An isoleucine sits exposed on a helix of this target, with charged and polar side chains as its neighbours. It offers a binder a greasy foothold, but the surroundings ask for something other than grease. The target is an ABM domain-containing protein from Oscillospiraceae, and the binder is a small protein of 65 residues.

Target sequence: MIAVLFEVTLREGCRDEYHALGQSVRQALSHQPGFLGGSSYRSAQNENVELSINYWADEAAAAQWRNHAEHRIRQNIGRKKLFRSYRVTVLQPIRTYTETQRDEAPDDSNQYFCPGK

Starting binder sequence: SKITEEEVFEIIEPLAELFDEVDDAIEENPGNKKLEALLDAVFKMLLKLFAFKDYLKEQNAKANQ

The predicted pose of the binder on its target:
Amino acid sequence: MIAVLFEVTLREGCRDEYHALGQSVRQALSHQPGFLGGSSYRSAQNENVELSINYWADEAAAAQWRNHAEHRIRQNIGRKKLFRSYRVTVLQPIRTYTETQRDEAPDDSNQYFCPGK
Amino acid sequence: SKITEEEVFEIIEPLAELFDEVDDAIEENPGNKKLEALLDAVFKMLLKLFAFKDYLKEQNAKANQ
């Protein structure tokens, strides 16, 4: 499993168009092979900065989406009309755990929050 | 079935090529407000076509339930 982070600084006055394009991306992703889910967020510090995180089964699945002809068109029009700048970061999770799913939680965290367990 | 997602994409592709041609023209003529307005119009048409394609995808998913 990998995660792909997309951080974007939007050009002024284009937020509605960016969200429309983002809705189209979400619709296309919903049935894309190897897509495991994702979310989008707006920076509390700068309303023109947004983050999307998308999870993929592997890099091959992410690459198929990156090279998908339809998505290439979306990226191109975004780069030219909507984005002042952007950054893509590809991540491999080292560990994932929640308040209840502790199998991958570090021992020091479990010792502190889950003593005797 | 009338128009398909693939047929909508066949409209999107040449319009995306037009988008690139107008953008190239803007690069050659910086500050031309009419070219900028044309690019904006083509961009908005692309957004609507993507939305329509998404609508068709959703209708096909419902028909196959």

That isoleucine is the target's I73. In the starting model, the binder lays two helices across it. From helix 1, F9, I12 and A16 touch I73, while F19, D20 and D23 reach toward the target's N76, I77, K80 and K81. From helix 2, L39, D40, F43, L46 and L47 cover the stretch around E17, L21, I77 and K81, and F50, K53 and D54 lie near S24, Q27, E70 and R74. Everything here, shapes and results alike, is a computer's prediction: the structures are modelled and the variants are ranked by scoring the modelled interface, with nothing measured at a bench. The reference is the best-scoring design so far, and each variant is compared with it.

Q: Position 50 is on the binder's helix 2. What happens to the starting design with F50K?

A: The variant scores far below the reference, so F50 stays. In the reference, F50 rests its ring against the target's E70, I73 and R74. The model doesn't place K50 reliably, so its new contacts can't be read. A likely reason for the drop is that a charged, flexible chain is a poor substitute for a greasy ring beside I73.

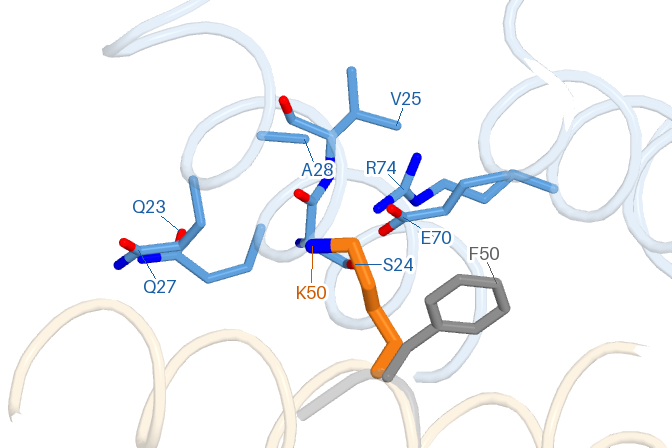
F50K in close-up, with the old side chain gray, the new one orange and the target's residues, including E70 and R74, blue. Each close-up shows one of several predicted models, with close polar atoms joined by dashes; only those that persist from model to model count as bonds in the text.

Q: Two replacements come together on helix 2: F43N + D54S. How does the pair compare?

A: It scores below the reference, and neither change is kept. F43 covers the target's E17, I77, K81 and L82; N43 forms a hydrogen bond to E17 and still touches K81, but loses I77 and L82. At the other site, D54 gives up its hydrogen bond to S24, and S54 keeps contact only with Q27. The small polar asparagine probably covers too little greasy surface, though this pair alone can't say which replacement matters.

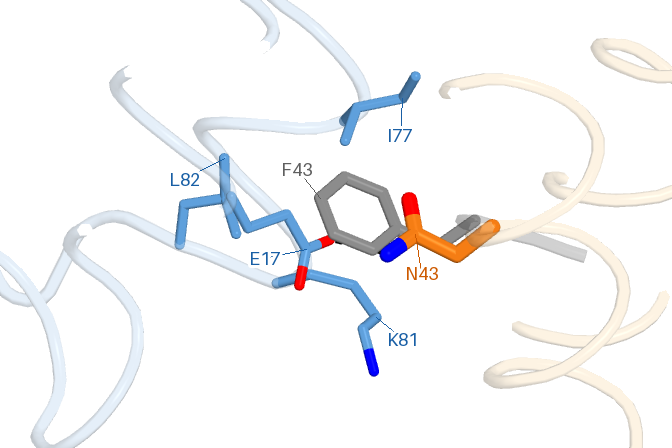
F43N in close-up, with the target's E17, I77, K81 and L82.

Q: Now one replacement on each helix: F19L + K53Q. Does the score move?

A: It falls below the reference, which stands unchanged. F19 on helix 1 touches I77, K80 and K81, whereas L19 keeps only I77. K53 on helix 2 has a salt bridge with the target's E70; Q53 has hydrogen bonds to E70 and R74 instead. Losing a full charge pair and an aromatic ring could each cost something, and the two effects aren't separated here.

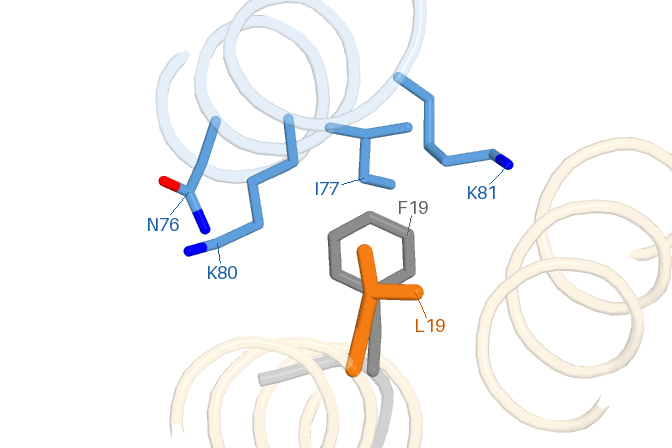
F19L in close-up, with the target's N76, I77, K80 and K81.

Q: E13 sits on helix 1, at the margin of the interface. What does E13L do?

A: It scores about level with the reference and isn't carried forward. Both the glutamate and the leucine only graze I73. With so little contact before or after, swapping charge for grease has little to act on.

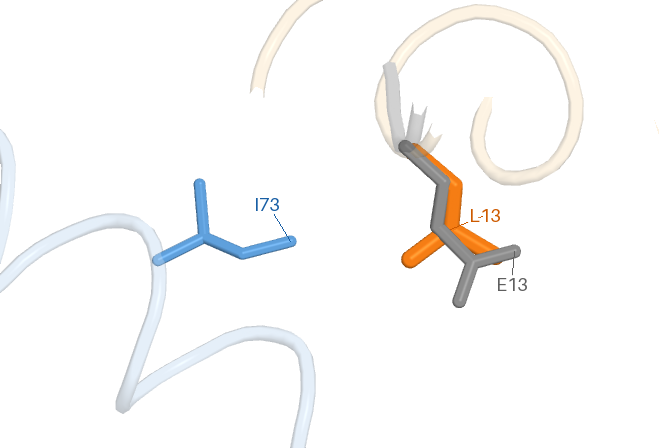
E13L in close-up, with the target's I73.

Q: Position 47, on helix 2, holds a leucine. What if the side chain becomes larger and aromatic, with L47F?

A: The variant scores far below the reference, and L47 remains. The leucine nestles against the target's E17 and L21. The phenylalanine has no reliable placement in the model, so the contacts don't show what goes wrong. Its extra bulk may simply be too much for this spot.

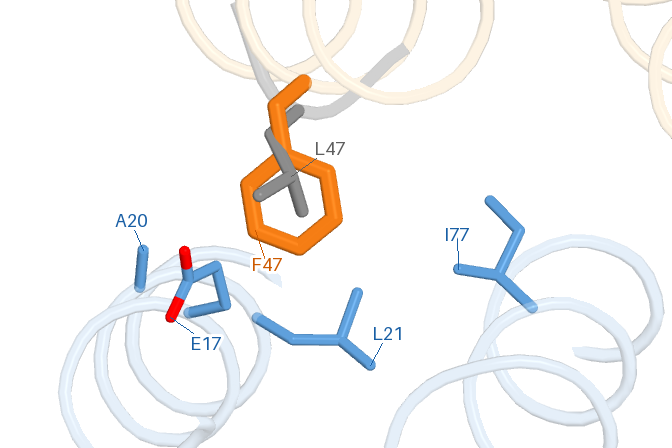
L47F in close-up, with the target's E17, A20, L21 and I77.

Q: Position 50 comes up again, this time keeping the ring and adding a hydroxyl group: F50Y. Better, worse or the same?

A: The score lands below the reference, so the phenylalanine stays. Y50 still touches I73 and R74 and gains S24, but it loses E70, and F9 on helix 1 loses its contact with A69. The added polar group may fit this largely greasy position less well, which would also agree with the larger fall for lysine.

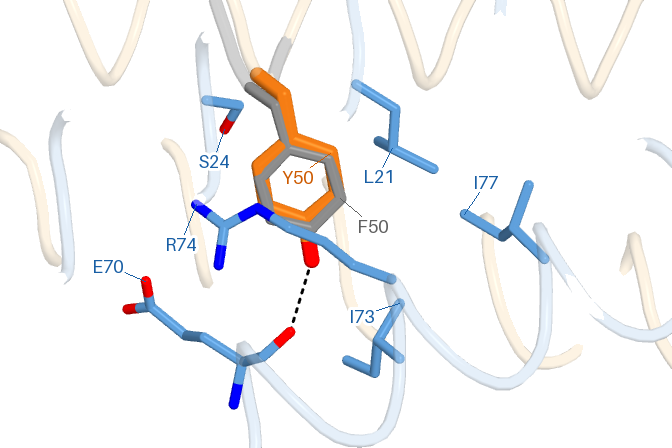
F50Y in close-up, with the target's L21, S24, E70, I73, R74 and I77.

Q: What does D54P do near the far end of the helix 2 contact surface?

A: Its score is about the same as the reference's, and it isn't adopted. D54 has a hydrogen bond to S24 and touches S24 and Q27, but its negative charge also sits close to the target's E70. P54 keeps only Q27. Elsewhere, F50 gains L21 and I77, while L39 loses K81 and F43 loses E17. Relief from the like charges may offset the lost hydrogen bond.

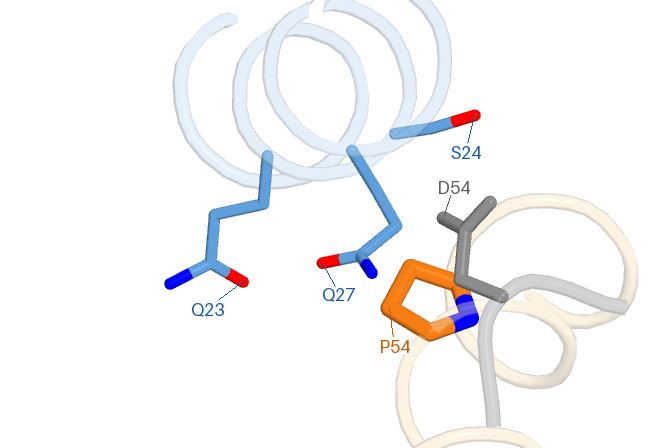
D54P in close-up, with the target's Q23, S24 and Q27.

Q: Serine appeared at position 54 earlier, alongside another replacement. How does D54S fare alone?

A: It scores above the reference and becomes the new one, so S54 is carried forward. S54 touches Q27 and gives up the S24 hydrogen bond, F50 gains L21, and D20 loses its salt bridge with K80. Removing a negative charge from beside E70 is a plausible benefit, and serine avoids the poor fit of proline within a helix. The result also suggests that F43N, not D54S, lowered the earlier pair.

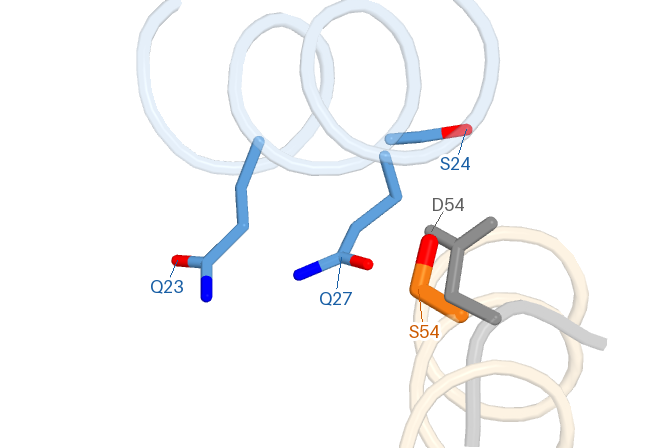
D54S in close-up, with the target's Q23, S24 and Q27.

Q: With S54 in place, position 43 is tried with another small, polar side chain: F43T. What follows?

A: The variant scores below the reference, and F43 is kept. T43 touches only K81, so contact with E17, I77 and L82 disappears, and F9 again loses A69. The simplest reading is that threonine is too small to cover what the ring covers.

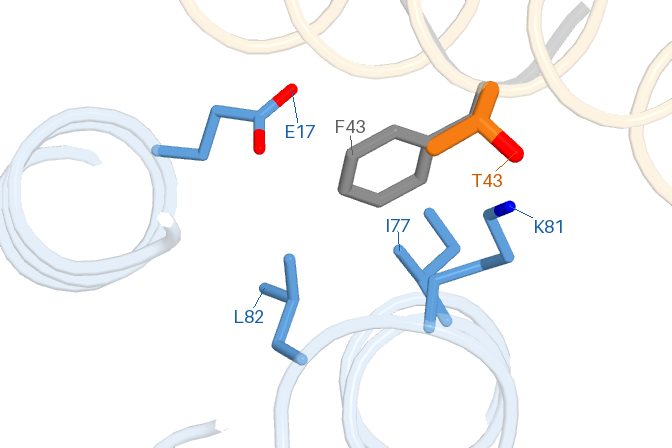
F43T in close-up, with the target's E17, I77, K81 and L82.

Q: Could a long, charged side chain do the job at the same position? The replacement is F43R.

A: It scores far below the reference and is dropped. R43 forms a salt bridge with E17 and still touches I77 and K81, and D20 regains its salt bridge with K80. Yet F50 loses L21, and L82 is no longer covered. An added positive charge near K81 is probably unwelcome, and the new charge pair doesn't make up for the lost ring.

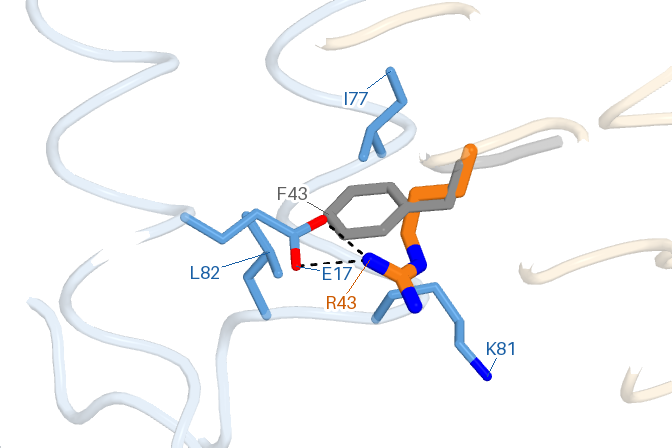
F43R in close-up, with the target's E17, I77, K81 and L82.

Q: L39 lies one helical turn before F43. What does L39F do?

A: It scores above the reference, so F39 joins S54 in the new one. Both side chains touch the target's K81, and D20 regains its salt bridge with K80. A broad aromatic ring can lie well against a lysine, both along its greasy stem and near its positive charge, which may be why it is favored here.

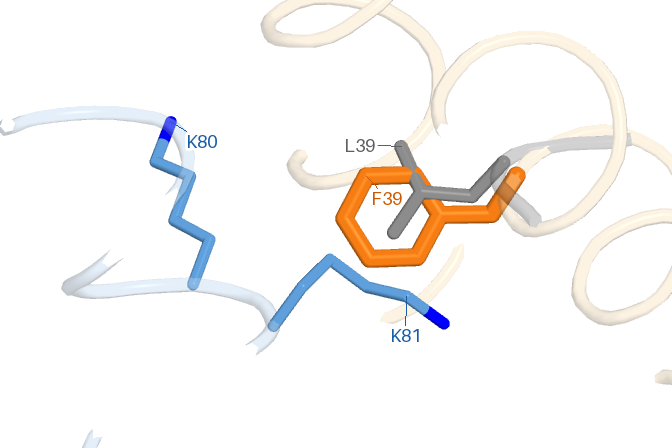
L39F in close-up, with the target's K80 and K81.

Q: Two positions on helix 2 change at once: D40A + S54Q. Where does the score go?

A: Far below the reference, and both replacements are left out. D40 has a salt bridge with K81, while A40 only skims it. S54 has a hydrogen bond to Q27 in this reference; Q54 merely touches Q27, and K57 loses its contact with H31. The missing charge pair is a natural suspect, but the test doesn't separate it from the glutamine.

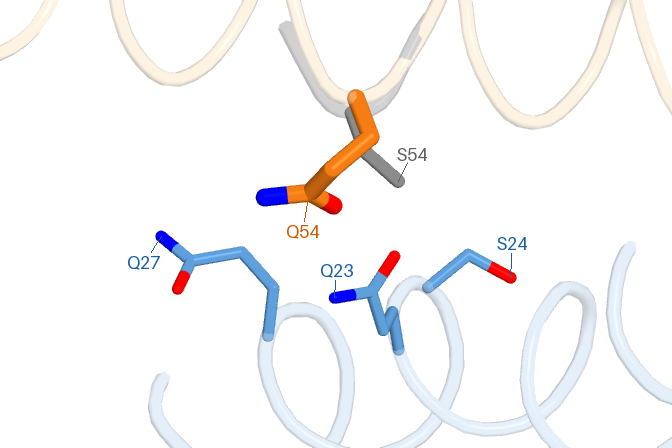
S54Q, from the variant D40A + S54Q, in close-up with the target's Q23, S24 and Q27.

Q: Position 39 now holds phenylalanine. What if it shrinks to a branched, greasy side chain, with F39V?

A: The variant scores below the reference, and F39 stays. V39 makes only slight contact with K81. Valine is greasy too, so the shortfall is more likely one of reach and surface than of polarity.

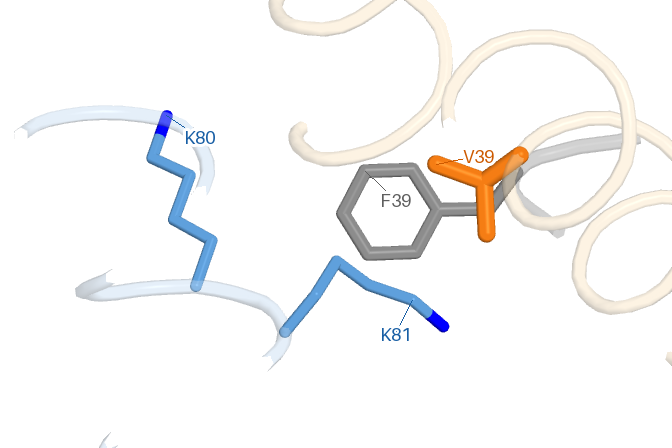
F39V in close-up, with the target's K80 and K81.

Q: And if the side chain goes altogether, with F39G?

A: This too scores below the reference, so nothing changes. G39 hardly meets K81, as expected without a side chain. Glycine also tends to loosen a helix, but the lost coverage is enough to account for the direction of the result.

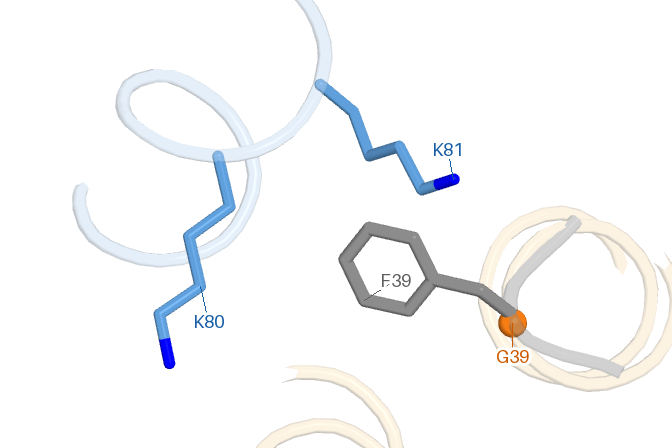
F39G in close-up, with the target's K80 and K81.

Q: A61, toward the end of helix 2, has no steady contact with the target. What does A61E add?

A: The score is about the same as the reference's, and the replacement isn't carried forward by itself. E61 does form a hydrogen bond to the target's H31. A single polar contact at the rim, open to water, may bring little net gain.

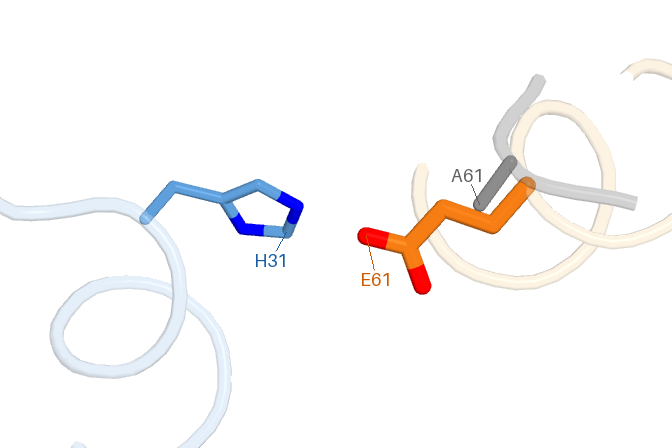
A61E in close-up, with the target's H31.

Q: The same glutamate returns with a partner on helix 1: A16N + A61E. Does the company matter?

A: The pair scores above the reference, and both are carried forward. N16 keeps A16's contact with I73 and adds a hydrogen bond to N76. E61 has its hydrogen bond to H31 and now rests against it as well, while F39 gains K80. Since A61E alone leaves the score level, N16 probably contributes, but A16N isn't tried alone, so the two may depend on each other.

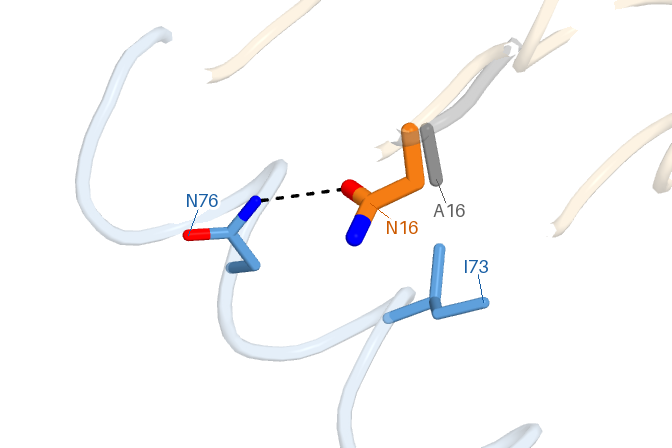
A16N, from the variant A16N + A61E, in close-up with the target's I73 and N76.

Q: Position 47 has already been tried with a larger side chain. What about a slightly smaller one, L47V?

A: It scores about level with the reference, which keeps L47. Valine touches E17 and L21 just as leucine does, though E61 loses some contact with H31. Similar greasy character and modest size would explain the tie.

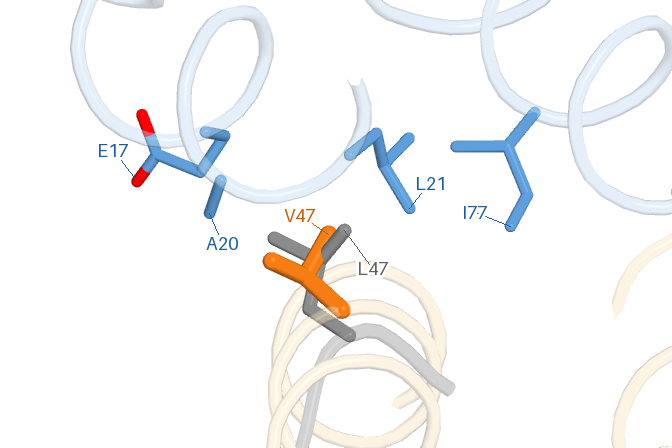
L47V in close-up, with the target's E17, A20, L21 and I77.

Q: Two conservative replacements on helix 2: L46I + E58D. Any change?

A: Little, as the score is about the same and neither is adopted. I46 still touches I77, and D58 gains a hydrogen bond to Q27, where E58 makes only marginal contact. Meanwhile F50 loses L21 and I77. Gains and losses may cancel, but the contacts don't settle it.

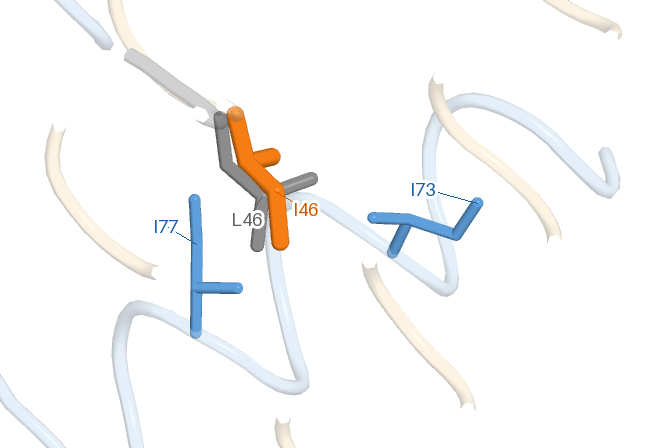
L46I, from the variant L46I + E58D, in close-up with the target's I73 and I77.

Q: What about E13D + E58Q, one replacement on each helix?

A: This variant also scores about level, and the reference stands. Position 13 makes slight contact with I73 and position 58 with Q27, both before and after. Small changes at such lightly used sites have little to disturb.

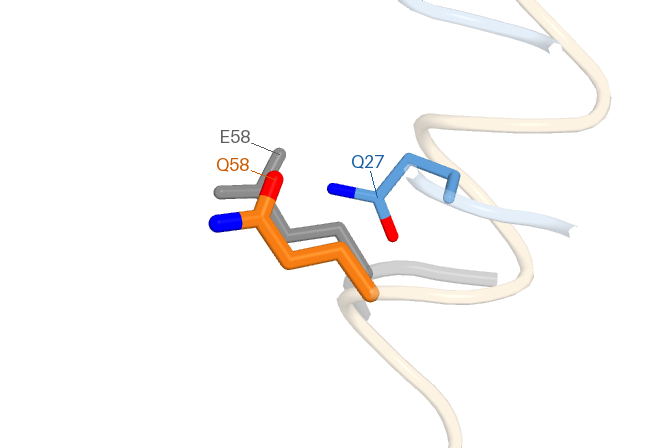
E58Q, from the variant E13D + E58Q, in close-up with the target's Q27.

The best design overall is therefore the one carrying A16N + L39F + D54S + A61E, and it scores far above the start.

Final binder sequence: SKITEEEVFEIIEPLNELFDEVDDAIEENPGNKKLEALFDAVFKMLLKLFAFKSYLKEQNEKANQ

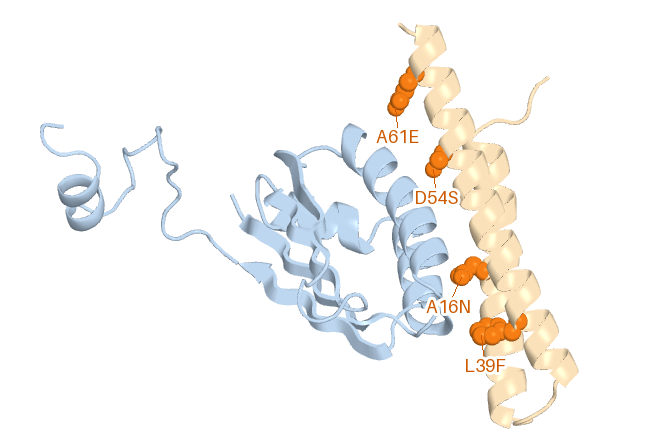
The whole final complex, with the target pale blue, the binder pale orange and the side chains that differ from the start shown as orange spheres.

What does this target want from a binder? The predictions favor a greasy core bordered by matched charges. Around the target's I73 and I77, the binder does best with phenylalanine at positions 50 and 43: lysine and tyrosine fall short at 50, and threonine and arginine at 43, with asparagine probably doing so too. Position 47 wants a compact greasy side chain; leucine and valine tie, while phenylalanine does far worse. Beside K80 and K81, phenylalanine at 39 is preferred to leucine, valine or glycine. F19 also covers this area, but its leucine replacement is tried only together with K53Q.

Charge should answer charge. In the final model, D20 and D23 pair with K80, D40 with K81, and K53 with E70. These pairings make chemical sense, although D20 and D23 are never changed, and D40 and K53 change only in company. At 54, near E70, the predictions favor small, neutral serine over aspartate, with proline no improvement on aspartate and glutamine unresolved. Asparagine at 16 and glutamate at 61 help as a pair, reaching N76 and H31, while the glutamate alone does not. Positions 13 and 58 tolerate the changes tried and offer little leverage. The things to avoid are polar or charged replacements for the core rings, excess bulk at 47, and a negative charge facing E70.